Editing a minibinder against a Roseivirga DUF2147 protein

The target, a DUF2147 domain-containing protein from Roseivirga: MKATFGFGTIFVLSIPNSEIMKAVLTLLFGIIMLLPQEVDKGDVIGNWEGKIEAPGVDLKIVFHITYLNKELGATMDSPSQDAFGLKMDEVKYTEQGLEMTIKQYNGTFKGKAKDGKIIGKWTQGGQTFDLNLTRIKRTGTS

The starting minibinder, 89 residues long: MEVLKFLGMDGNLYVLRKIGDNKYELKRYNPETKELEILGTYNFKTNTLEAANEDAKEIVPGFFLFEKNIKEAAKKIEKKEYKEKYLKQ

Predicted starting complex, target first:
């Protein structure tokens, strides 16, 4: 959402007394304090891997999260399922956490970035699995 | 690759394992018992699934709306075996 402060010009045309000016400034400050806080997109940009695990079954999940043209995007791989390059339909990162959805599989990832990890869950078909992600690191040429 | 593990569109975890020529065993993870339970035997040549028990019969029609996915999963196993045999020649 774009926020603009064009209202300042309008209020210059008014003739407020000092009590009205104080009330307006207090209200504006309160509104600013209620706005969503910006998050550092660097918390989630990059390549991430994790596993959905159960006894006798584990599925590797990889996310490639990018920030291009002022938009977050992602693709998902699951090598265990021979699935690669699945484009996520929505990628959101706010103070509430990272949320990524892929409508084709009715799948949603929700997690929180903390200390170089993203602790989260994958939900698909009404079932939810733990999915904790760590950054992918490689030795050698990058 | 004689085994393929995947997350179905229904949110269930599945394991498809080759058990013979054109024969595959399909299992589903049961989160209550924490065990893989046999659902049936898939025949790749006839593209048919035979339910392992009466409970699996009741599930089979709804589950196998993804028959294309089971056949495609078995194809992945077949291609892996072919490549391994070809590389030995």
């Amino acid at each position: 959402m774009k926020a603009t402060f064009g209202f300042g010009t309008i209020f210059v045309l008014s003739i407020p007394n000092s009590e009205i000016m104080k009330a307006v400034l207090t209200l504006l400050f309160g509104i600013i304090m209620l706005l969503p806080q910006e998050v550092d997109k660097g918390d989630v940009i990059g390549n991430w891997e994790g596993k959905i695990e159960a006894p006798g079954v584990d599925l590797k999940i990889v996310f490639h999260i990018t920030y291009l043209n002022k938009e977050l995007g992602a693709t998902m791989d699951s090598p265990s399922q021979d699935a690669f390059g699945l484009k996520m339909d929505e990628v959101k990162y706010t103070e509430q956490g990272l949320e990524m959805t892929i409508k084709q599989y009715n799948g949603t990832f929700k997690g929180k970035a903390k200390d170089g990890k993203i602790i989260g869950k994958w939900t698909q078909g009404g079932q939810t699995f733990d999915l904790n992600l760590t950054r992918i690191k490689r030795t050698g040429t990058s | 690759m004689e085994v393929l593990k995947f997350l179905g569109m229904d949110g269930n975890l599945y394991v498809l394992r080759k058990i013979g020529d054109n024969k595959y065993e399909l299992k589903r993870y049961n989160p209550e018992t924490k065990e893989l339970e046999i659902l049936g035997t898939y025949n790749f040549k006839t593209n048919t699934l035979e339910a392992a028990n009466e409970d699996a019969k009741e599930i089979v029609p709804g589950f196998f709306l993804f028959e294309k996915n089971i056949k495609e999963a078995a194809k992945k196993i077949e291609k892996k075996e072919y490549k391994e045999k070809y590389l030995k020649q």

The site combined hydrophobic side chains on the target's strands (Val57, Leu59, Phe129) with polar neighbours (Gln81, Asp82, Gln124, Gln127). The binder met it mainly through its first two strands, with help from two more strands and its second helix. Every structure and binding effect below is a computational prediction, with nothing measured.

1. The first design changed binder leucine 4 to phenylalanine and leucine 7 to histidine. The predicted effect was weaker binding. Leu4 had only grazed target Ser80, while Leu7 had rested against target Leu59, Gln124 and Phe129. Polar histidine may suit that greasy patch poorly, but the pose was uncertain and neither edit was tested alone.

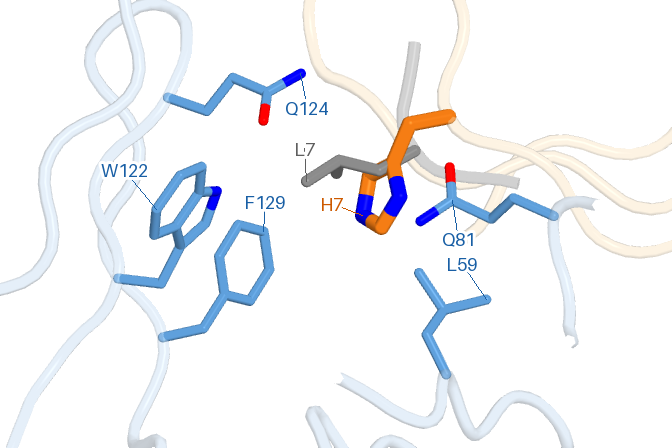
Leucine 7 to histidine, overlaid on the earlier pose near target Leu59, Trp122 and Phe129, with the old side chain gray, the new one orange and target residues blue. Dashes in these pictures mark polar contacts in a single prediction; the text follows the consensus of the predictions, so the two can differ.

2. Carrying glycine 11 to methionine and lysine 34 to tyrosine, the binder was predicted to attach less firmly. Gly11 on the second strand had brushed target Gln124, Gly125, Gln127 and Phe129, and Lys34 on the fourth had brushed target Pro55. No reliable pose emerged to show whether either bulky replacement fitted.

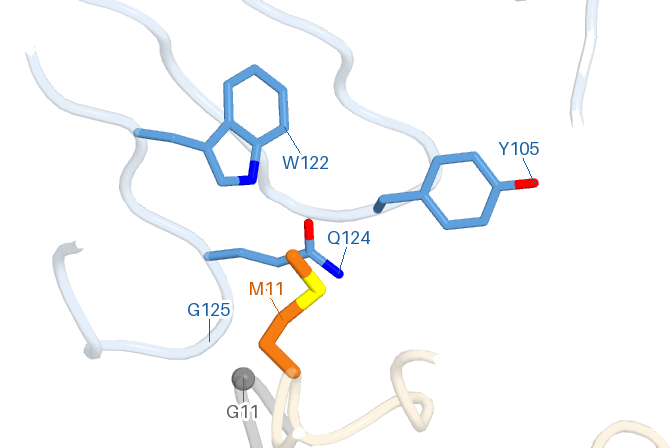
Glycine 11 to methionine, overlaid on the earlier pose near target Tyr105, Trp122, Gln124 and Gly125.

3. The computed affinity conferred by glycine 11 to asparagine trailed that of the current lead, still the starting binder. The pose was again uncertain. With both a polar and a hydrophobic replacement faring poorly, I suspect this position needs glycine's small size or backbone freedom.

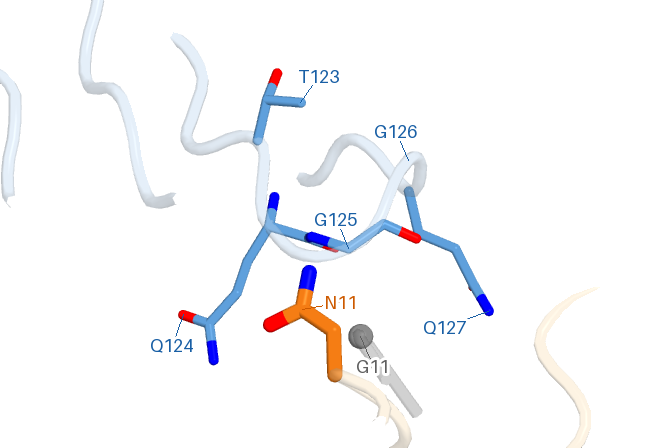
Glycine 11 to asparagine, overlaid on the earlier pose beside target Thr123 through Gln127.

4. The predicted effect of leucine 7 to methionine was stronger binding. Met7, on the first strand, kept the packing against target Leu59, Gln124 and Phe129 and the backbone hydrogen bond to target Gln81, and it also reached target Trp122. Its longer, flexible chain probably filled the patch better. This design became the current lead.

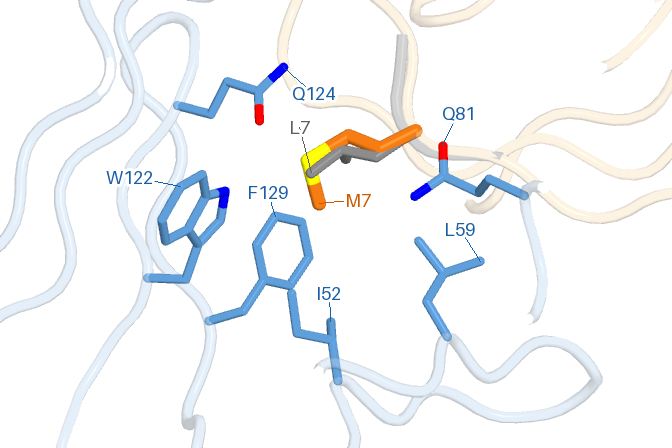
Leucine 7 to methionine among target Ile52, Leu59, Gln81, Trp122, Gln124 and Phe129.

5. With glycine 8 to glutamine, the binder was expected to attach far less firmly. Gly8 had made a backbone hydrogen bond to target Gln124. The new pose could not be trusted, but a side chain may crowd a spot where the binder's backbone approaches so closely.

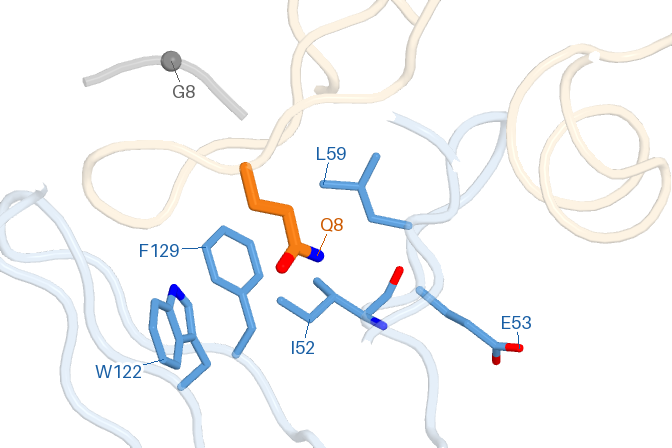
Glycine 8 to glutamine, overlaid on the earlier pose near target Ile52, Leu59, Trp122 and Phe129.

6. Lysine 5 to asparagine plus valine 15 to tryptophan left predicted affinity far behind the current lead's. Both original residues had leaned on target Val57, and Lys5 had formed a salt bridge with target Asp58. Asparagine is short and uncharged and tryptophan very bulky, so either could have spoiled the fit. The pose was too uncertain to say.

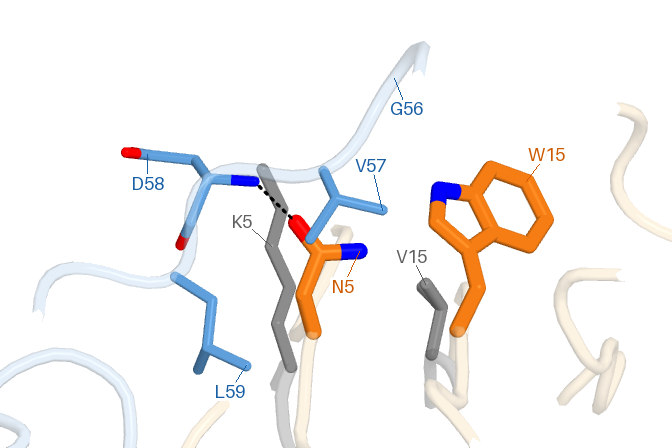
Lysine 5 to asparagine and valine 15 to tryptophan near target Gly56 through Leu59.

7. Methionine 9 to isoleucine and asparagine 69 to aspartate together strengthened modelled binding. Loop residue Met9 had only skimmed the target, whereas Ile9 settled against target Tyr105. On the second helix, Asp69 gave up Asn69's packing and hydrogen bond with target Asp82, and binder Lys5 lost its salt bridge. The new hydrophobic contact may have outweighed those losses, though the edits were not separated. Both were carried forward.

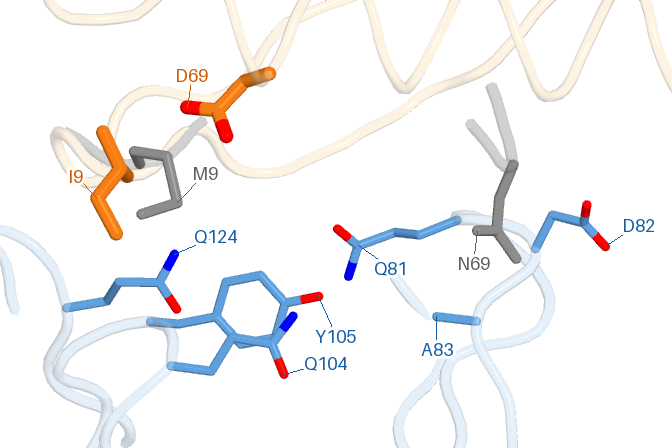
Methionine 9 to isoleucine and asparagine 69 to aspartate, with target Gln81, Asp82, Gln104 and Tyr105.

8. Carrying phenylalanine 44 to leucine, the binder was predicted to attach about as firmly as before. Neither side chain made lasting contact with the target from this loop, which fits the outcome. The current lead kept Phe44.

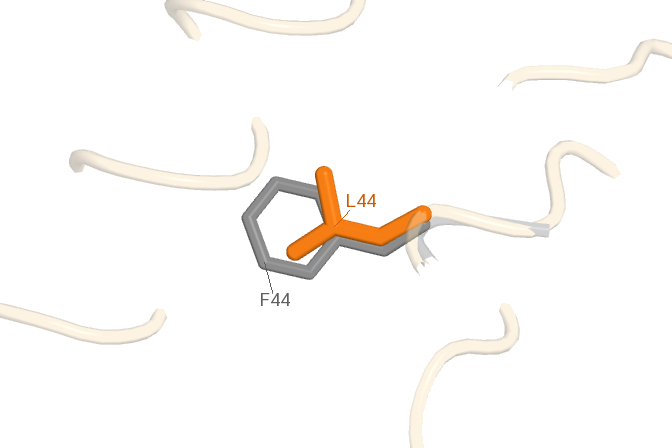
Phenylalanine 44 to leucine, with no target residue close enough to draw.

9. The computed affinity conferred by glutamate 2 to serine and glycine 62 to asparagine exceeded that of the current lead. Neither loop position touched the target steadily before or after, so the contacts did not explain the gain. Both edits were kept.

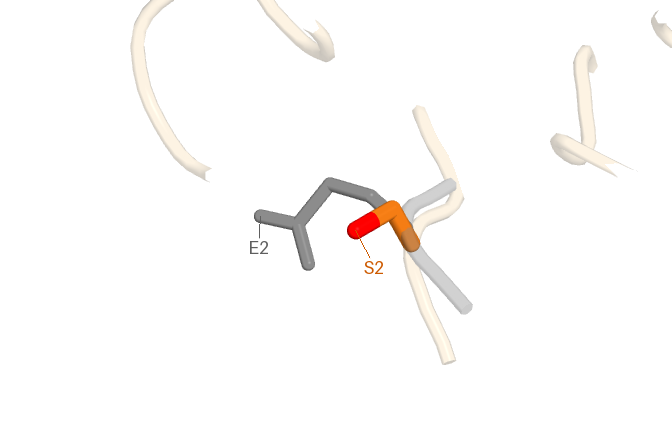
Glutamate 2 to serine, with no target residue within drawing range.

10. The expected effect of methionine 7 to glutamate and asparagine 12 to aspartate was much weaker binding. Met7 had sat in the hydrophobic patch, by now touching target Ile52 too, and Asn12 had hydrogen-bonded to target Gln127. Burying a charge is costly, and aspartate lacks asparagine's side-chain donor. Either could have mattered, and no dependable pose was found.

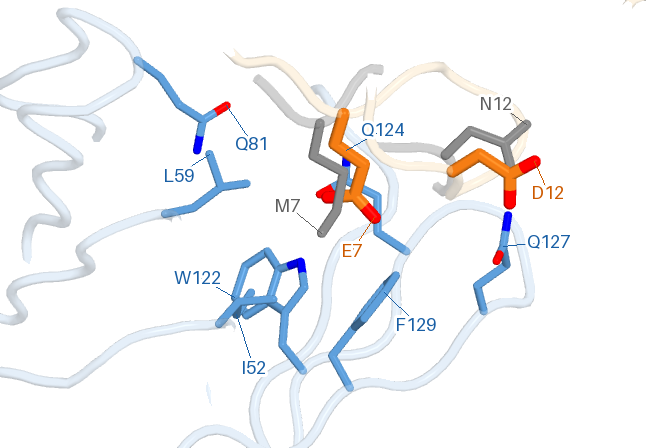
Methionine 7 to glutamate and asparagine 12 to aspartate, overlaid on the earlier pose near target Leu59, Trp122, Gln127 and Phe129.

11. With isoleucine 9 to leucine, the binder was expected to attach more firmly. Both residues packed against target Tyr105, and binder Tyr29 lost a contact with target Val57, so the gain had no obvious source. Leucine's later branch point may simply fit the ring better. This became the current lead.

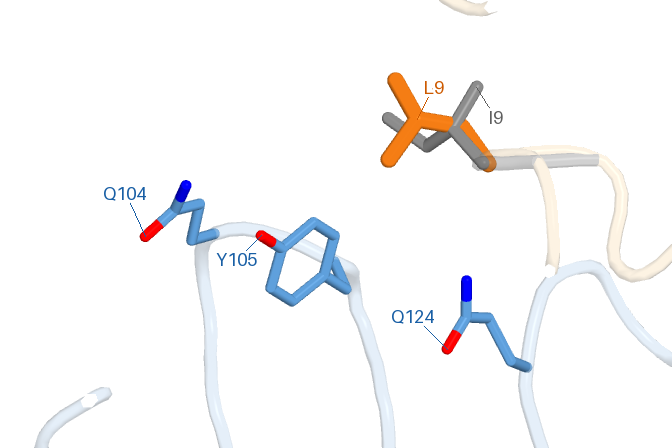
Isoleucine 9 to leucine beside target Gln104, Tyr105 and Gln124.

12. Phenylalanine 6 to proline with lysine 80 to glutamate put predicted affinity far below the current lead's. Phe6 had lain against target Gln81, and Lys80 on the second helix had grazed target Asp82. Proline could distort the first strand and glutamate could repel that aspartate, but the pose was unreliable.

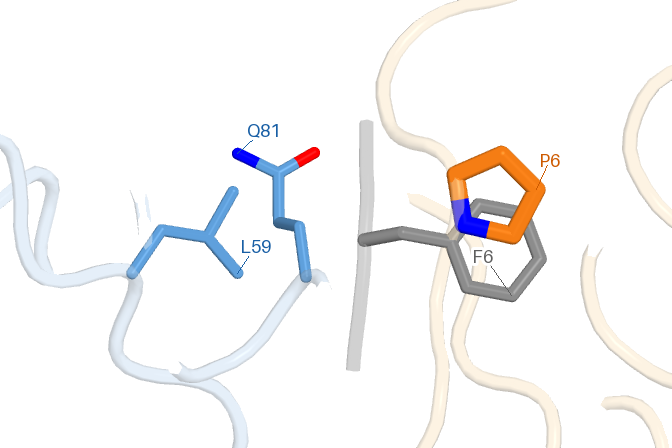
Phenylalanine 6 to proline, overlaid on the earlier pose near target Leu59 and Gln81.

13. The modelled effect of lysine 5 to isoleucine was much weaker binding. Lys5 had packed on target Val57, whereas Ile5 met target Leu59. Binder Val15 also lost Val57, while binder Leu36 picked it up. The salt bridge had already gone, so lysine's long, unbranched chain may have been what mattered.

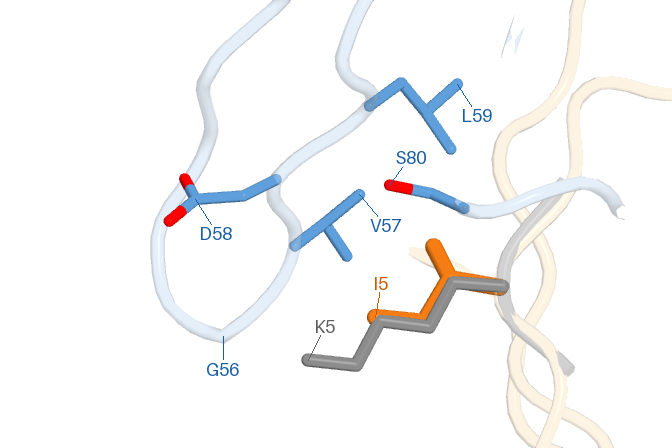
Lysine 5 to isoleucine near target Val57, Asp58, Leu59 and Ser80.

14. Carrying lysine 5 to phenylalanine and leucine 13 to alanine, the binder was predicted to hold far less firmly. Both original residues had covered target Val57, and Leu13 also met target Phe129. Alanine probably left a gap and the ring may have fitted badly, though there was no trustworthy pose to check.

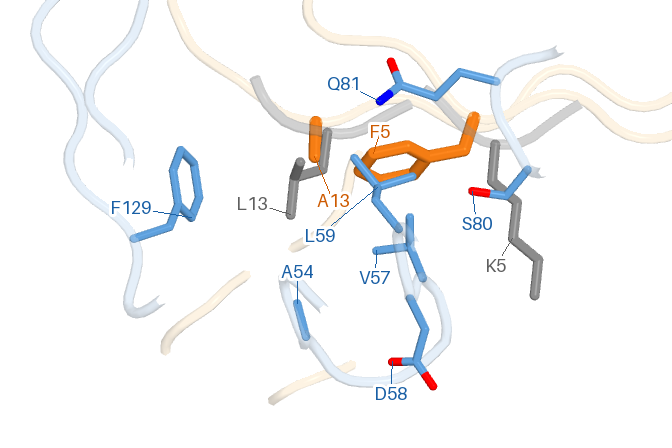
Lysine 5 to phenylalanine and leucine 13 to alanine, overlaid on the earlier pose near target Val57, Leu59 and Phe129.

15. The computed affinity conferred by methionine 7 to isoleucine and lysine 34 to arginine trailed the current lead's. Ile7 added a backbone hydrogen bond to target Gln124 but no longer reached target Ile52 or Trp122. Arg34, like lysine, only brushed target Pro55. Binder Asp10 and Asn12 lost their bonds to target Gln127, and Leu36 again replaced Val15 on target Val57. Isoleucine's shorter reach is a plausible cause, though it was not isolated.

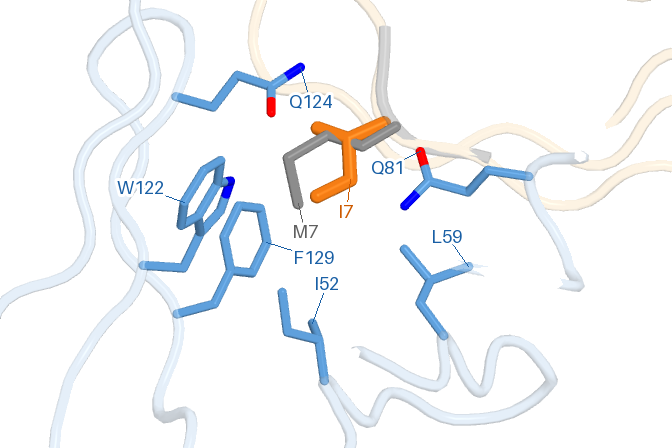
Methionine 7 to isoleucine among target Ile52, Leu59, Trp122, Gln124 and Phe129.

16. Phenylalanine 6 to valine and valine 15 to serine weakened modelled binding. Val6 scarcely reached target Gln81, Ser15 let go of target Val57, and binder Met7 slipped off target Ile52. New contacts from binder Lys5 and Leu13 to target Leu59 apparently did not make up for the lost packing.

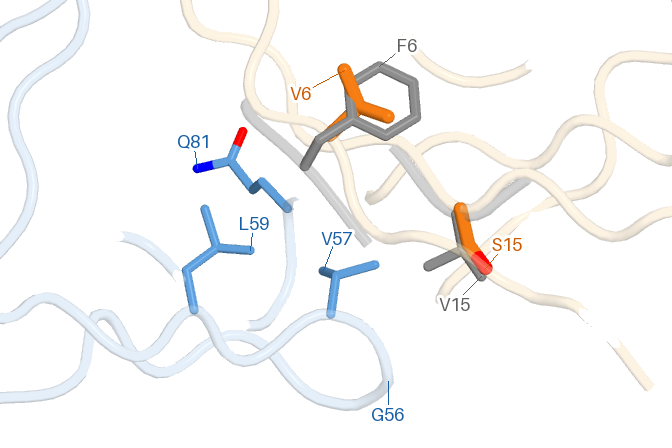
Phenylalanine 6 to valine and valine 15 to serine near target Val57, Leu59 and Gln81.

17. With phenylalanine 6 to tryptophan and glycine 8 to alanine, the binder was expected to attach less firmly. Trp6 still lay on target Gln81, Ala8 kept the backbone bond to target Gln124, and binder Tyr29 and Leu36 gained contact with target Val57. The contacts did not explain the drop, although crowding at position 8 would agree with design 5.

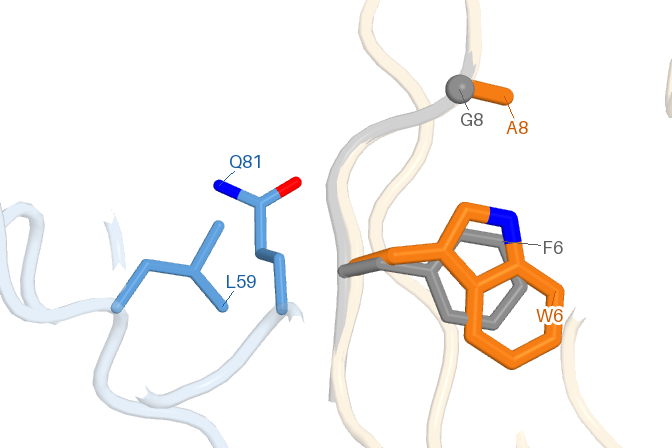
Phenylalanine 6 to tryptophan and glycine 8 to alanine near target Leu59 and Gln81.

18. Leucine 4 to valine left predicted affinity far behind the current lead's. By this stage Leu4, on the first strand, packed against target Gln81, while Val4 made no steady contact. Valine was probably too short to bridge the distance.

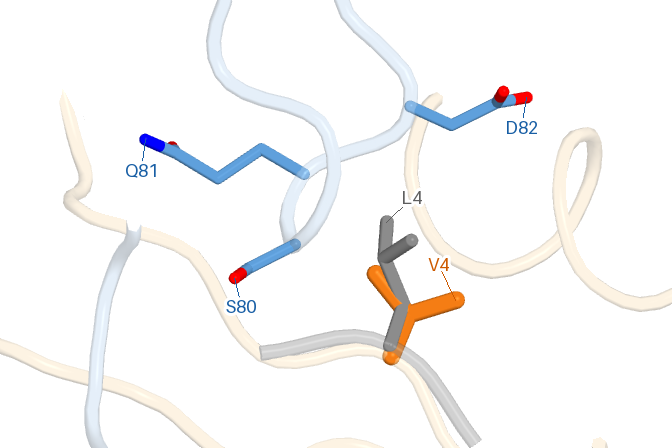
Leucine 4 to valine beside target Ser80, Gln81 and Asp82.

19. The predicted effect of leucine 36 to lysine was much weaker binding. From the fourth strand, Leu36 had rested on target Gly56, whereas Lys36 only skimmed Gly56 and Val57. Binder Val15 lost target Val57, although binder Phe66 gained target Tyr105. A flexible, charged side chain seems a poor cover for this nonpolar edge.

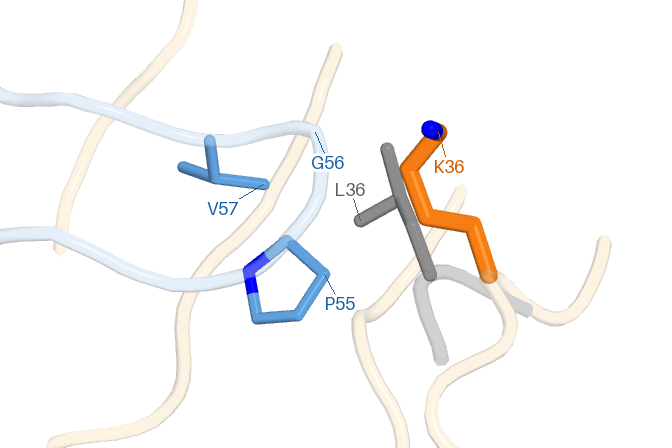
Leucine 36 to lysine beside target Pro55, Gly56 and Val57.

The best overall was design 11, with a confidently modelled interface and far stronger predicted binding than the start. It carried glutamate 2 to serine, leucine 7 to methionine, methionine 9 to leucine, glycine 62 to asparagine and asparagine 69 to aspartate.

Its sequence: MSVLKFMGLDGNLYVLRKIGDNKYELKRYNPETKELEILGTYNFKTNTLEAANEDAKEIVPNFFLFEKDIKEAAKKIEKKEYKEKYLKQ

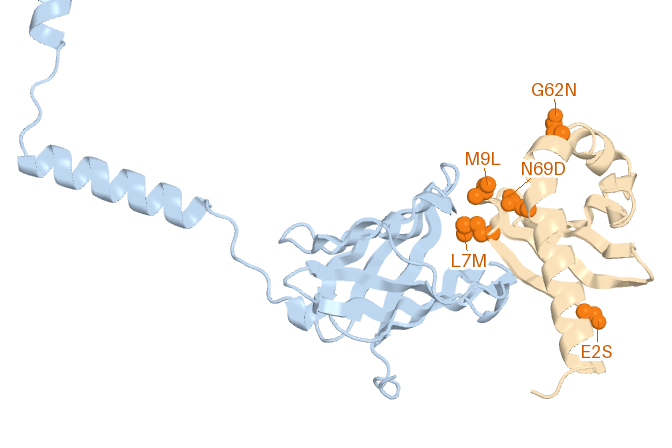
The final complex, with the target pale blue, the binder pale orange and side chains that differ from the start as orange spheres.

For this target, the predictions favor an interface built on the binder's first two strands. Position 7 does best with a long, flexible, nonpolar methionine reaching target Ile52, Leu59, Trp122 and Phe129, and position 9 with leucine against target Tyr105. Binder Leu4 and Phe6 supply bulk against target Gln81. Binder Lys5, Leu13 and Val15 cover target Val57, while Tyr29 and Leu36 cover the neighbouring stretch from target Ala54 to Gly56.

The favored hydrogen bonds run from the backbone of binder Met7 and Gly8 to target Gln81 and Gln124, from binder Asp10 and Asn12 to target Gln127, and from binder Lys76 to the backbone of target Gln81 and Asp82. The predictions argue against replacing glycine at 8 or 11, shortening Leu4, swapping Lys5 for a branched hydrophobe or putting lysine at 36. Less certainly, since the evidence came from paired edits, they also disfavor polar residues at 7, proline at 6 and trimming positions 6, 13 or 15.